# Substitutions in a minibinder against inosine 5'-monophosphate dehydrogenase

The target is inosine 5'-monophosphate dehydrogenase from Planctomycetaceae, possibly a single domain of it: MDKPILAKDIMVTKLITLTPEMDVLDAIGMLLNHRISGAPVLDADYRILGVFSEKCCMDVLIKASYEQLPSSQIFPFMDTQARCISEDTDMLTIAQIFLSTPTRRLPVVSEDRTLLGQISRRDLLQAGNKSLQFRTNIPQEKNLLYLSGIMNREESPIS

The starting binder is a 92-residue miniprotein: SDEEEVRRLRQKFDDRFQEYQRAKAAYEYILENPGAPGAPPDIPIPPPPPGSDDQQYYMEQFDRARIRALDAYNELKAALKRRAARRAAAAQ

Two binder helices lie across the site. On the target side, Phe75 and Pro76 sit in a helix, with Leu49 on a strand and Met78 and Thr80 in a loop. Beside this mostly nonpolar patch, loops present Pro20, Glu21, Asp43, Ala44, Asp45 and Arg47.

Every structure here is computed, and every binding outcome is inferred from those structures rather than measured. Each design is made from, and compared with, the best one so far, called the parent.

## Leucine 70 to threonine

Set against the parent, the leucine 70 to threonine variant is predicted to bind less well. Leu70, on the binder's second helix, rests against target Phe75, and the variant has no reliable docked model. Threonine is shorter, more polar and less suited to a helix, any of which could matter. Leucine stays.

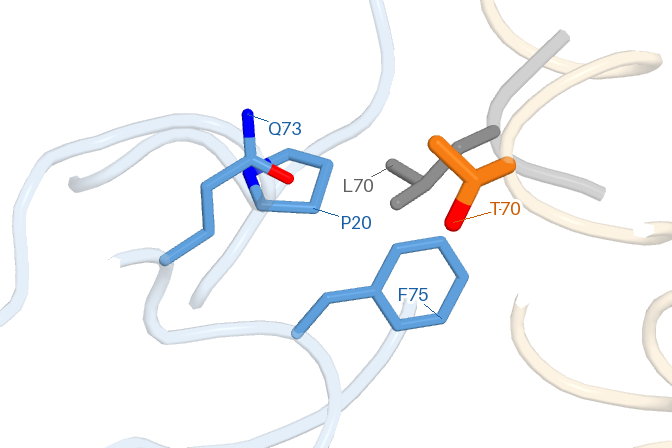
Leucine 70 to threonine near target Pro20, Gln73 and Phe75, with the old side chain gray, the new one orange and target residues blue, as in all close-ups. In every panel, a dashed line is a polar contact in that particular model; some don't hold up in repeat predictions, and the text doesn't count them.

## Phenylalanine 17 to leucine

Changing phenylalanine 17 to leucine greatly weakens the predicted interaction. From the binder's first helix, Phe17 spans target Leu49, Phe75, Met78 and Thr80. With leucine the binder cannot be placed with confidence, suggesting that a smaller hydrophobic group covers too little of this patch. The parent stands.

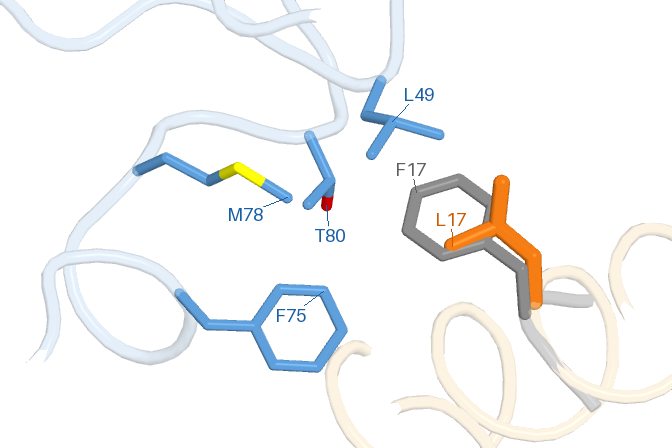
Phenylalanine 17 to leucine, laid onto the parent's pose, with target Leu49, Phe75, Met78 and Thr80.

## Tyrosine 73 to glutamate

After tyrosine 73 to glutamate, predicted binding falls sharply. The tyrosine, on the second helix, lies against target Pro20, Glu21 and Asp43 and hydrogen-bonds to Glu21. The variant yields no dependable pose. Glutamate removes the ring and would bring negative charge to an acidic surface, a likely source of repulsion. It is discarded.

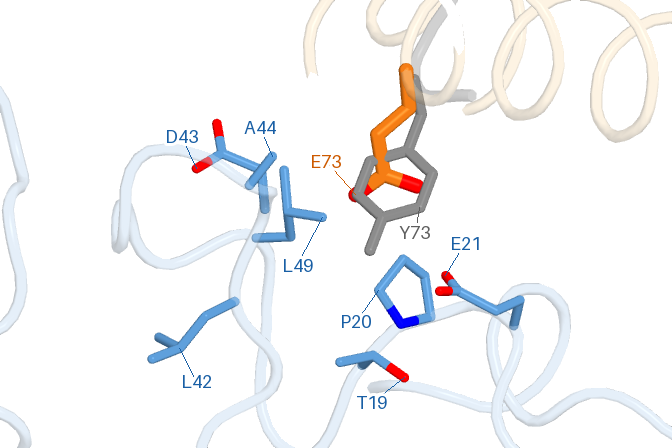
Tyrosine 73 to glutamate among target Pro20, Glu21, Asp43 and Ala44.

## Arginine 66 to phenylalanine and leucine 80 to methionine

Introducing arginine 66 to phenylalanine with leucine 80 to methionine lowers predicted binding severely. Both sit on the second helix, where Arg66 contacts target Phe75 and Pro76, and Leu80 contacts target Ala44 and Asp45. No trustworthy complex emerges, and the loss cannot be assigned to either substitution. Neither is kept.

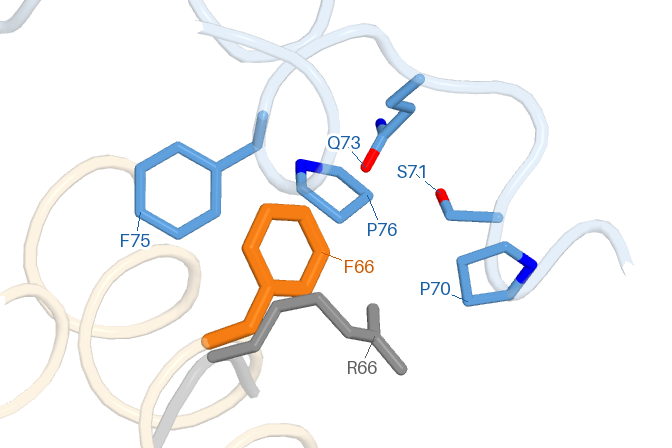
Arginine 66 to phenylalanine, laid onto the parent's pose, near target Pro70, Ser71, Phe75 and Pro76.

## Tyrosine 20 to phenylalanine

Tyrosine 20 to phenylalanine is expected to strengthen the complex. The tyrosine, on the first helix, leans on target Phe75 and hydrogen-bonds to its backbone. Phenylalanine gives up that bond but touches both Phe75 and Pro76. Binder Phe62 also gains contact with Pro76, and Arg66 bonds to the backbone of target Pro70. Losing the hydroxyl may let the ring settle more snugly. This becomes the parent.

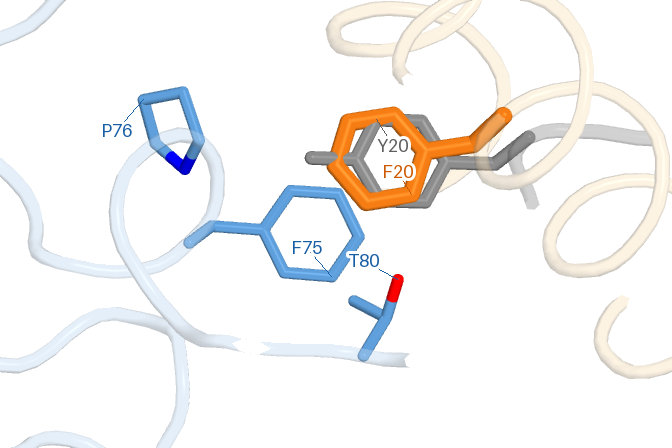
Tyrosine 20 to phenylalanine beside target Phe75, Pro76 and Thr80.

## Lysine 24 to valine

Against the target, the lysine 24 to valine form is predicted to perform far worse than the parent. Lys24 reaches from the first helix to hydrogen-bond with the backbone of target Pro76 and lie along Thr80. Valine has neither the length nor the amino group, which may be why no convincing pose results. Lysine stays.

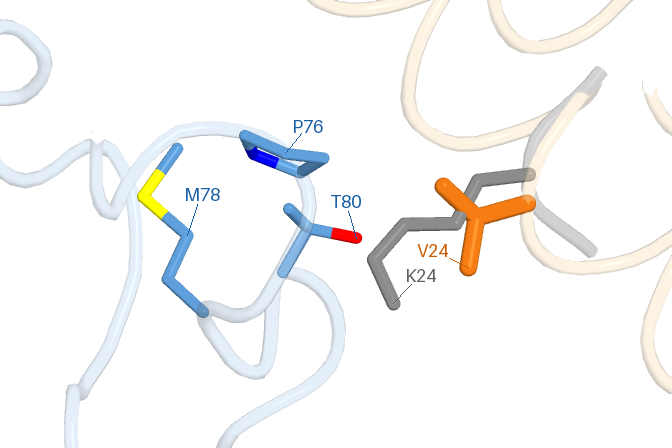
Lysine 24 to valine, laid onto the parent's pose, with target Pro76, Met78 and Thr80.

## Phenylalanine 62 to leucine

Compared with the parent, the phenylalanine 62 to leucine variant is far inferior in predicted binding. Phe62, on the second helix, meets target Pro76, and the variant's placement is uncertain. Aromatic faces stack well against proline rings, and leucine offers no such face. It is not carried forward.

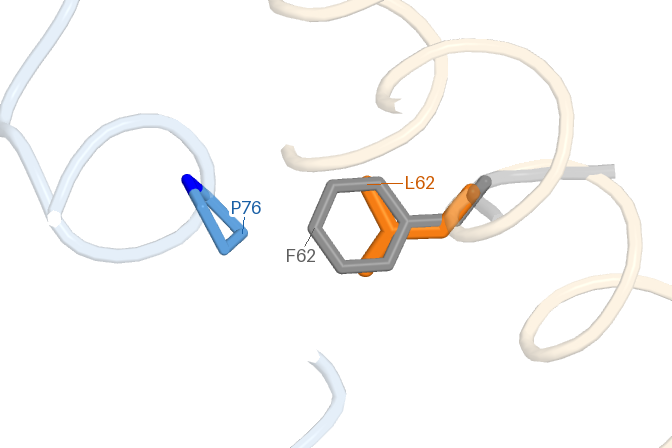
Phenylalanine 62 to leucine, laid onto the parent's pose, next to target Pro76.

## Phenylalanine 62 to methionine

Phenylalanine 62 to methionine greatly weakens the modelled interaction. Again, a contact with target Pro76 gives way to an unreliable pose. Methionine is longer and more flexible than leucine, so the two results together point to a need for the ring itself. Phenylalanine stays.

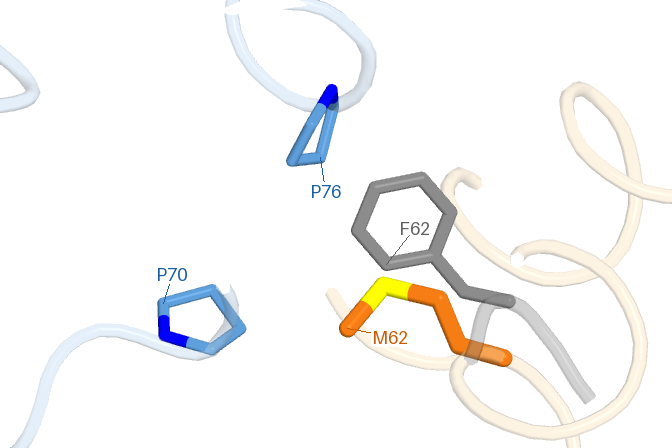
Phenylalanine 62 to methionine near target Pro70 and Pro76.

## Tyrosine 73 to histidine

After tyrosine 73 to histidine, predicted binding improves greatly. Histidine keeps the contacts with target Pro20 and Asp43, and trades those with Glu21 for a hydrogen bond to the Ala44 backbone. Binder Phe13 gains contact with Asp43, while Arg66 loses its bond to target Pro70. A compact ring that donates hydrogen bonds without glutamate's negative charge plausibly suits these acidic loops. This is the new parent.

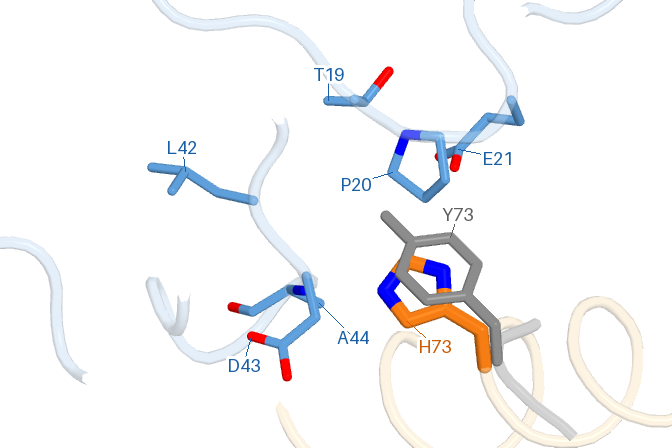
Tyrosine 73 to histidine among target Pro20, Glu21, Asp43 and Ala44.

## Alanine 69 to glycine and leucine 76 to histidine

Introducing alanine 69 to glycine with leucine 76 to histidine, both on the second helix, raises predicted binding. Ala69 sits against target Phe75, which glycine only grazes. Leu76 has no consistent target contact, whereas histidine hydrogen-bonds to target Asp45.

Elsewhere, binder Arg10 settles against Asp45 and Leu70 reaches target Pro20, although binder Asp14 nears the like charge of Asp43. Binder Gln21 loses its packing and backbone hydrogen bond at Thr80, and His73 its bond to Ala44. The Asp45 bond may help, but neither substitution is tested alone. Both enter the parent.

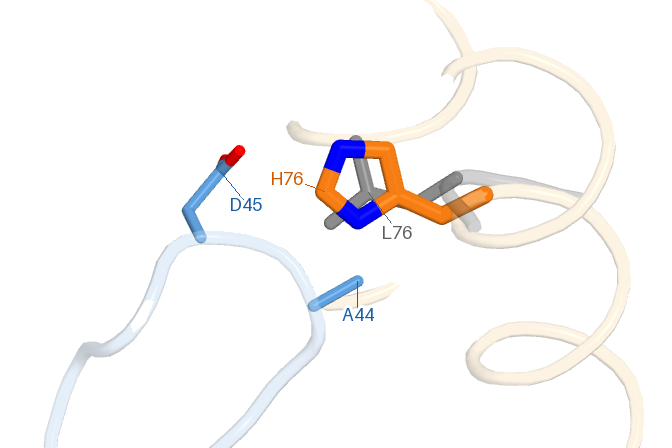
Leucine 76 to histidine beside target Ala44 and Asp45.

## Methionine 59 to phenylalanine

Methionine 59 to phenylalanine is expected to leave the complex about as strong as before. Neither side chain at this second-helix position makes lasting contact with the target, so the ring apparently has nothing there to engage. The parent stands.

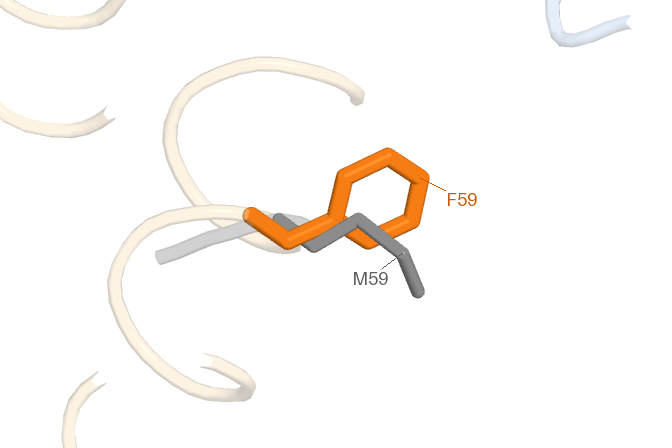
Methionine 59 to phenylalanine, with no target residue close enough to be drawn.

## Phenylalanine 17 to methionine

The phenylalanine 17 to methionine form is predicted to perform worse than the parent. Methionine retains target Leu49 and Phe75 but loses Met78 and Thr80, though binder Gln21 now touches Thr80. As with leucine, the likely shortcoming is the lack of a broad ring to cover the patch. Phenylalanine stays.

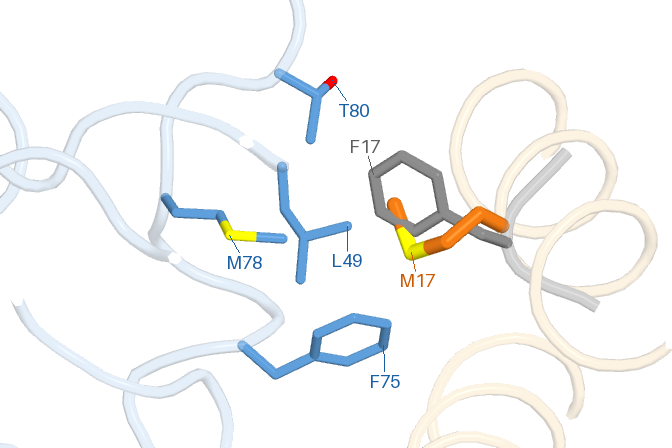
Phenylalanine 17 to methionine with target Leu49, Phe75, Met78 and Thr80.

## Glutamine 21 to alanine

Set against the parent, the glutamine 21 to alanine variant is essentially indistinguishable in predicted binding. Both side chains at this first-helix position merely brush target Thr80, so there seems little to lose. The substitution is not adopted.

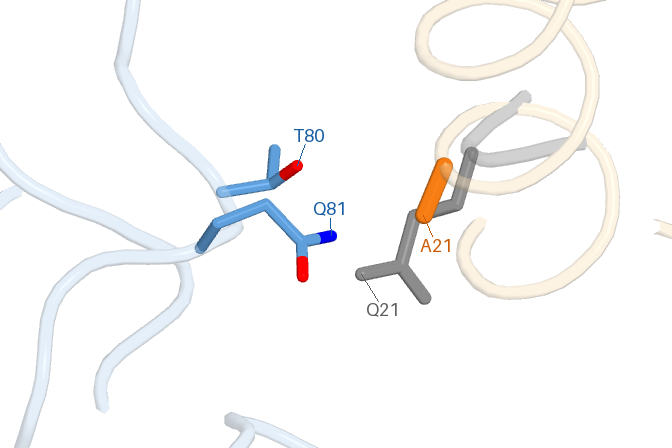
Glutamine 21 to alanine near target Thr80 and Gln81.

## Alanine 25 to isoleucine

Alanine 25 to isoleucine leaves the predicted interaction about the same. Alanine, on the first helix, has no regular target partner. Isoleucine reaches target Gln81, and binder Gln21 and Lys24 gain contact with Thr80. These additions at the rim bring no evident benefit, and the parent stands.

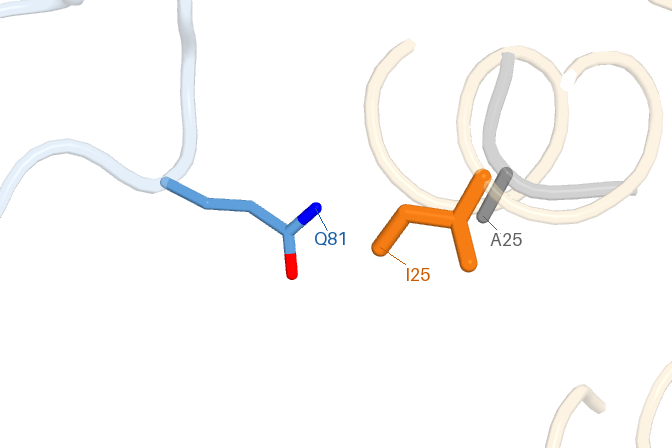
Alanine 25 to isoleucine beside target Gln81.

## Arginine 66 to methionine

After arginine 66 to methionine, predicted binding is reduced. In this parent, Arg66 again hydrogen-bonds to the backbone of target Pro70 and lies along Ser71 and Pro76. Methionine touches all of these and Phe75 but cannot make that bond, suggesting that extra packing does not replace arginine's polar tip. Arginine stays.

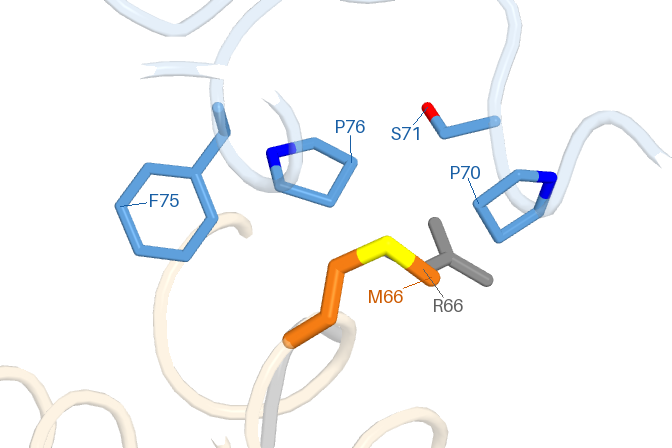
Arginine 66 to methionine with target Pro70, Ser71, Phe75 and Pro76.

## Glutamine 21 to alanine and aspartate 63 to asparagine

Introducing glutamine 21 to alanine with aspartate 63 to asparagine leaves predicted binding roughly level. Before and after, binder position 21 only skims target Thr80, and position 63, on the second helix, only skims target Pro70. The charge there appears to matter little. Neither substitution is kept.

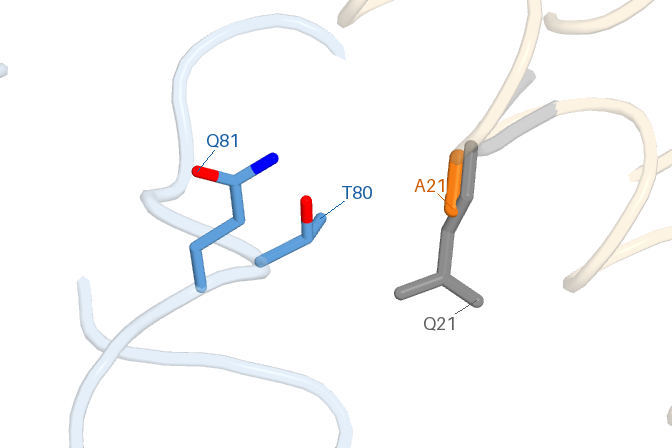
Glutamine 21 to alanine near target Thr80 and Gln81.

## The final design and what the target wants

The best design carries tyrosine 20 to phenylalanine, tyrosine 73 to histidine, alanine 69 to glycine and leucine 76 to histidine. It is predicted to bind far better than the start, with a confidently modelled interface: SDEEEVRRLRQKFDDRFQEFQRAKAAYEYILENPGAPGAPPDIPIPPPPPGSDDQQYYMEQFDRARIRGLDAHNEHKAALKRRAARRAAAAQ

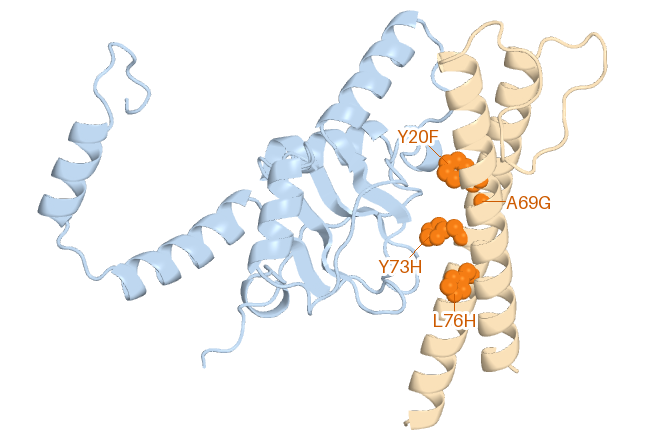
The final complex, with the target pale blue, the binder pale orange and side chains that differ from the start as orange spheres.

On the nonpolar patch, the predictions favor phenylalanine at binder positions 17, 20 and 62, covering target Leu49, Phe75, Pro76 and Met78, with Leu70 alongside. They also favor long hydrogen-bond donors that can reach target backbone, as Lys24 and Arg66 do.

Facing the acidic loops, they favor histidine at binder position 73, which in the final model bonds to target Glu21. His76, bonded to Asp45, is supported only together with Gly69. Salt bridges from binder Arg10, Asp14 and Lys77 to target Asp45, Arg47 and Glu21, respectively, persist but are untested.

The predictions argue against leucine or methionine at binder positions 17 and 62, threonine at 70, glutamate at 73, and nonpolar replacements at 24 and 66. The substitutions tried at 21, 25, 59 and 63 offer no predicted gain.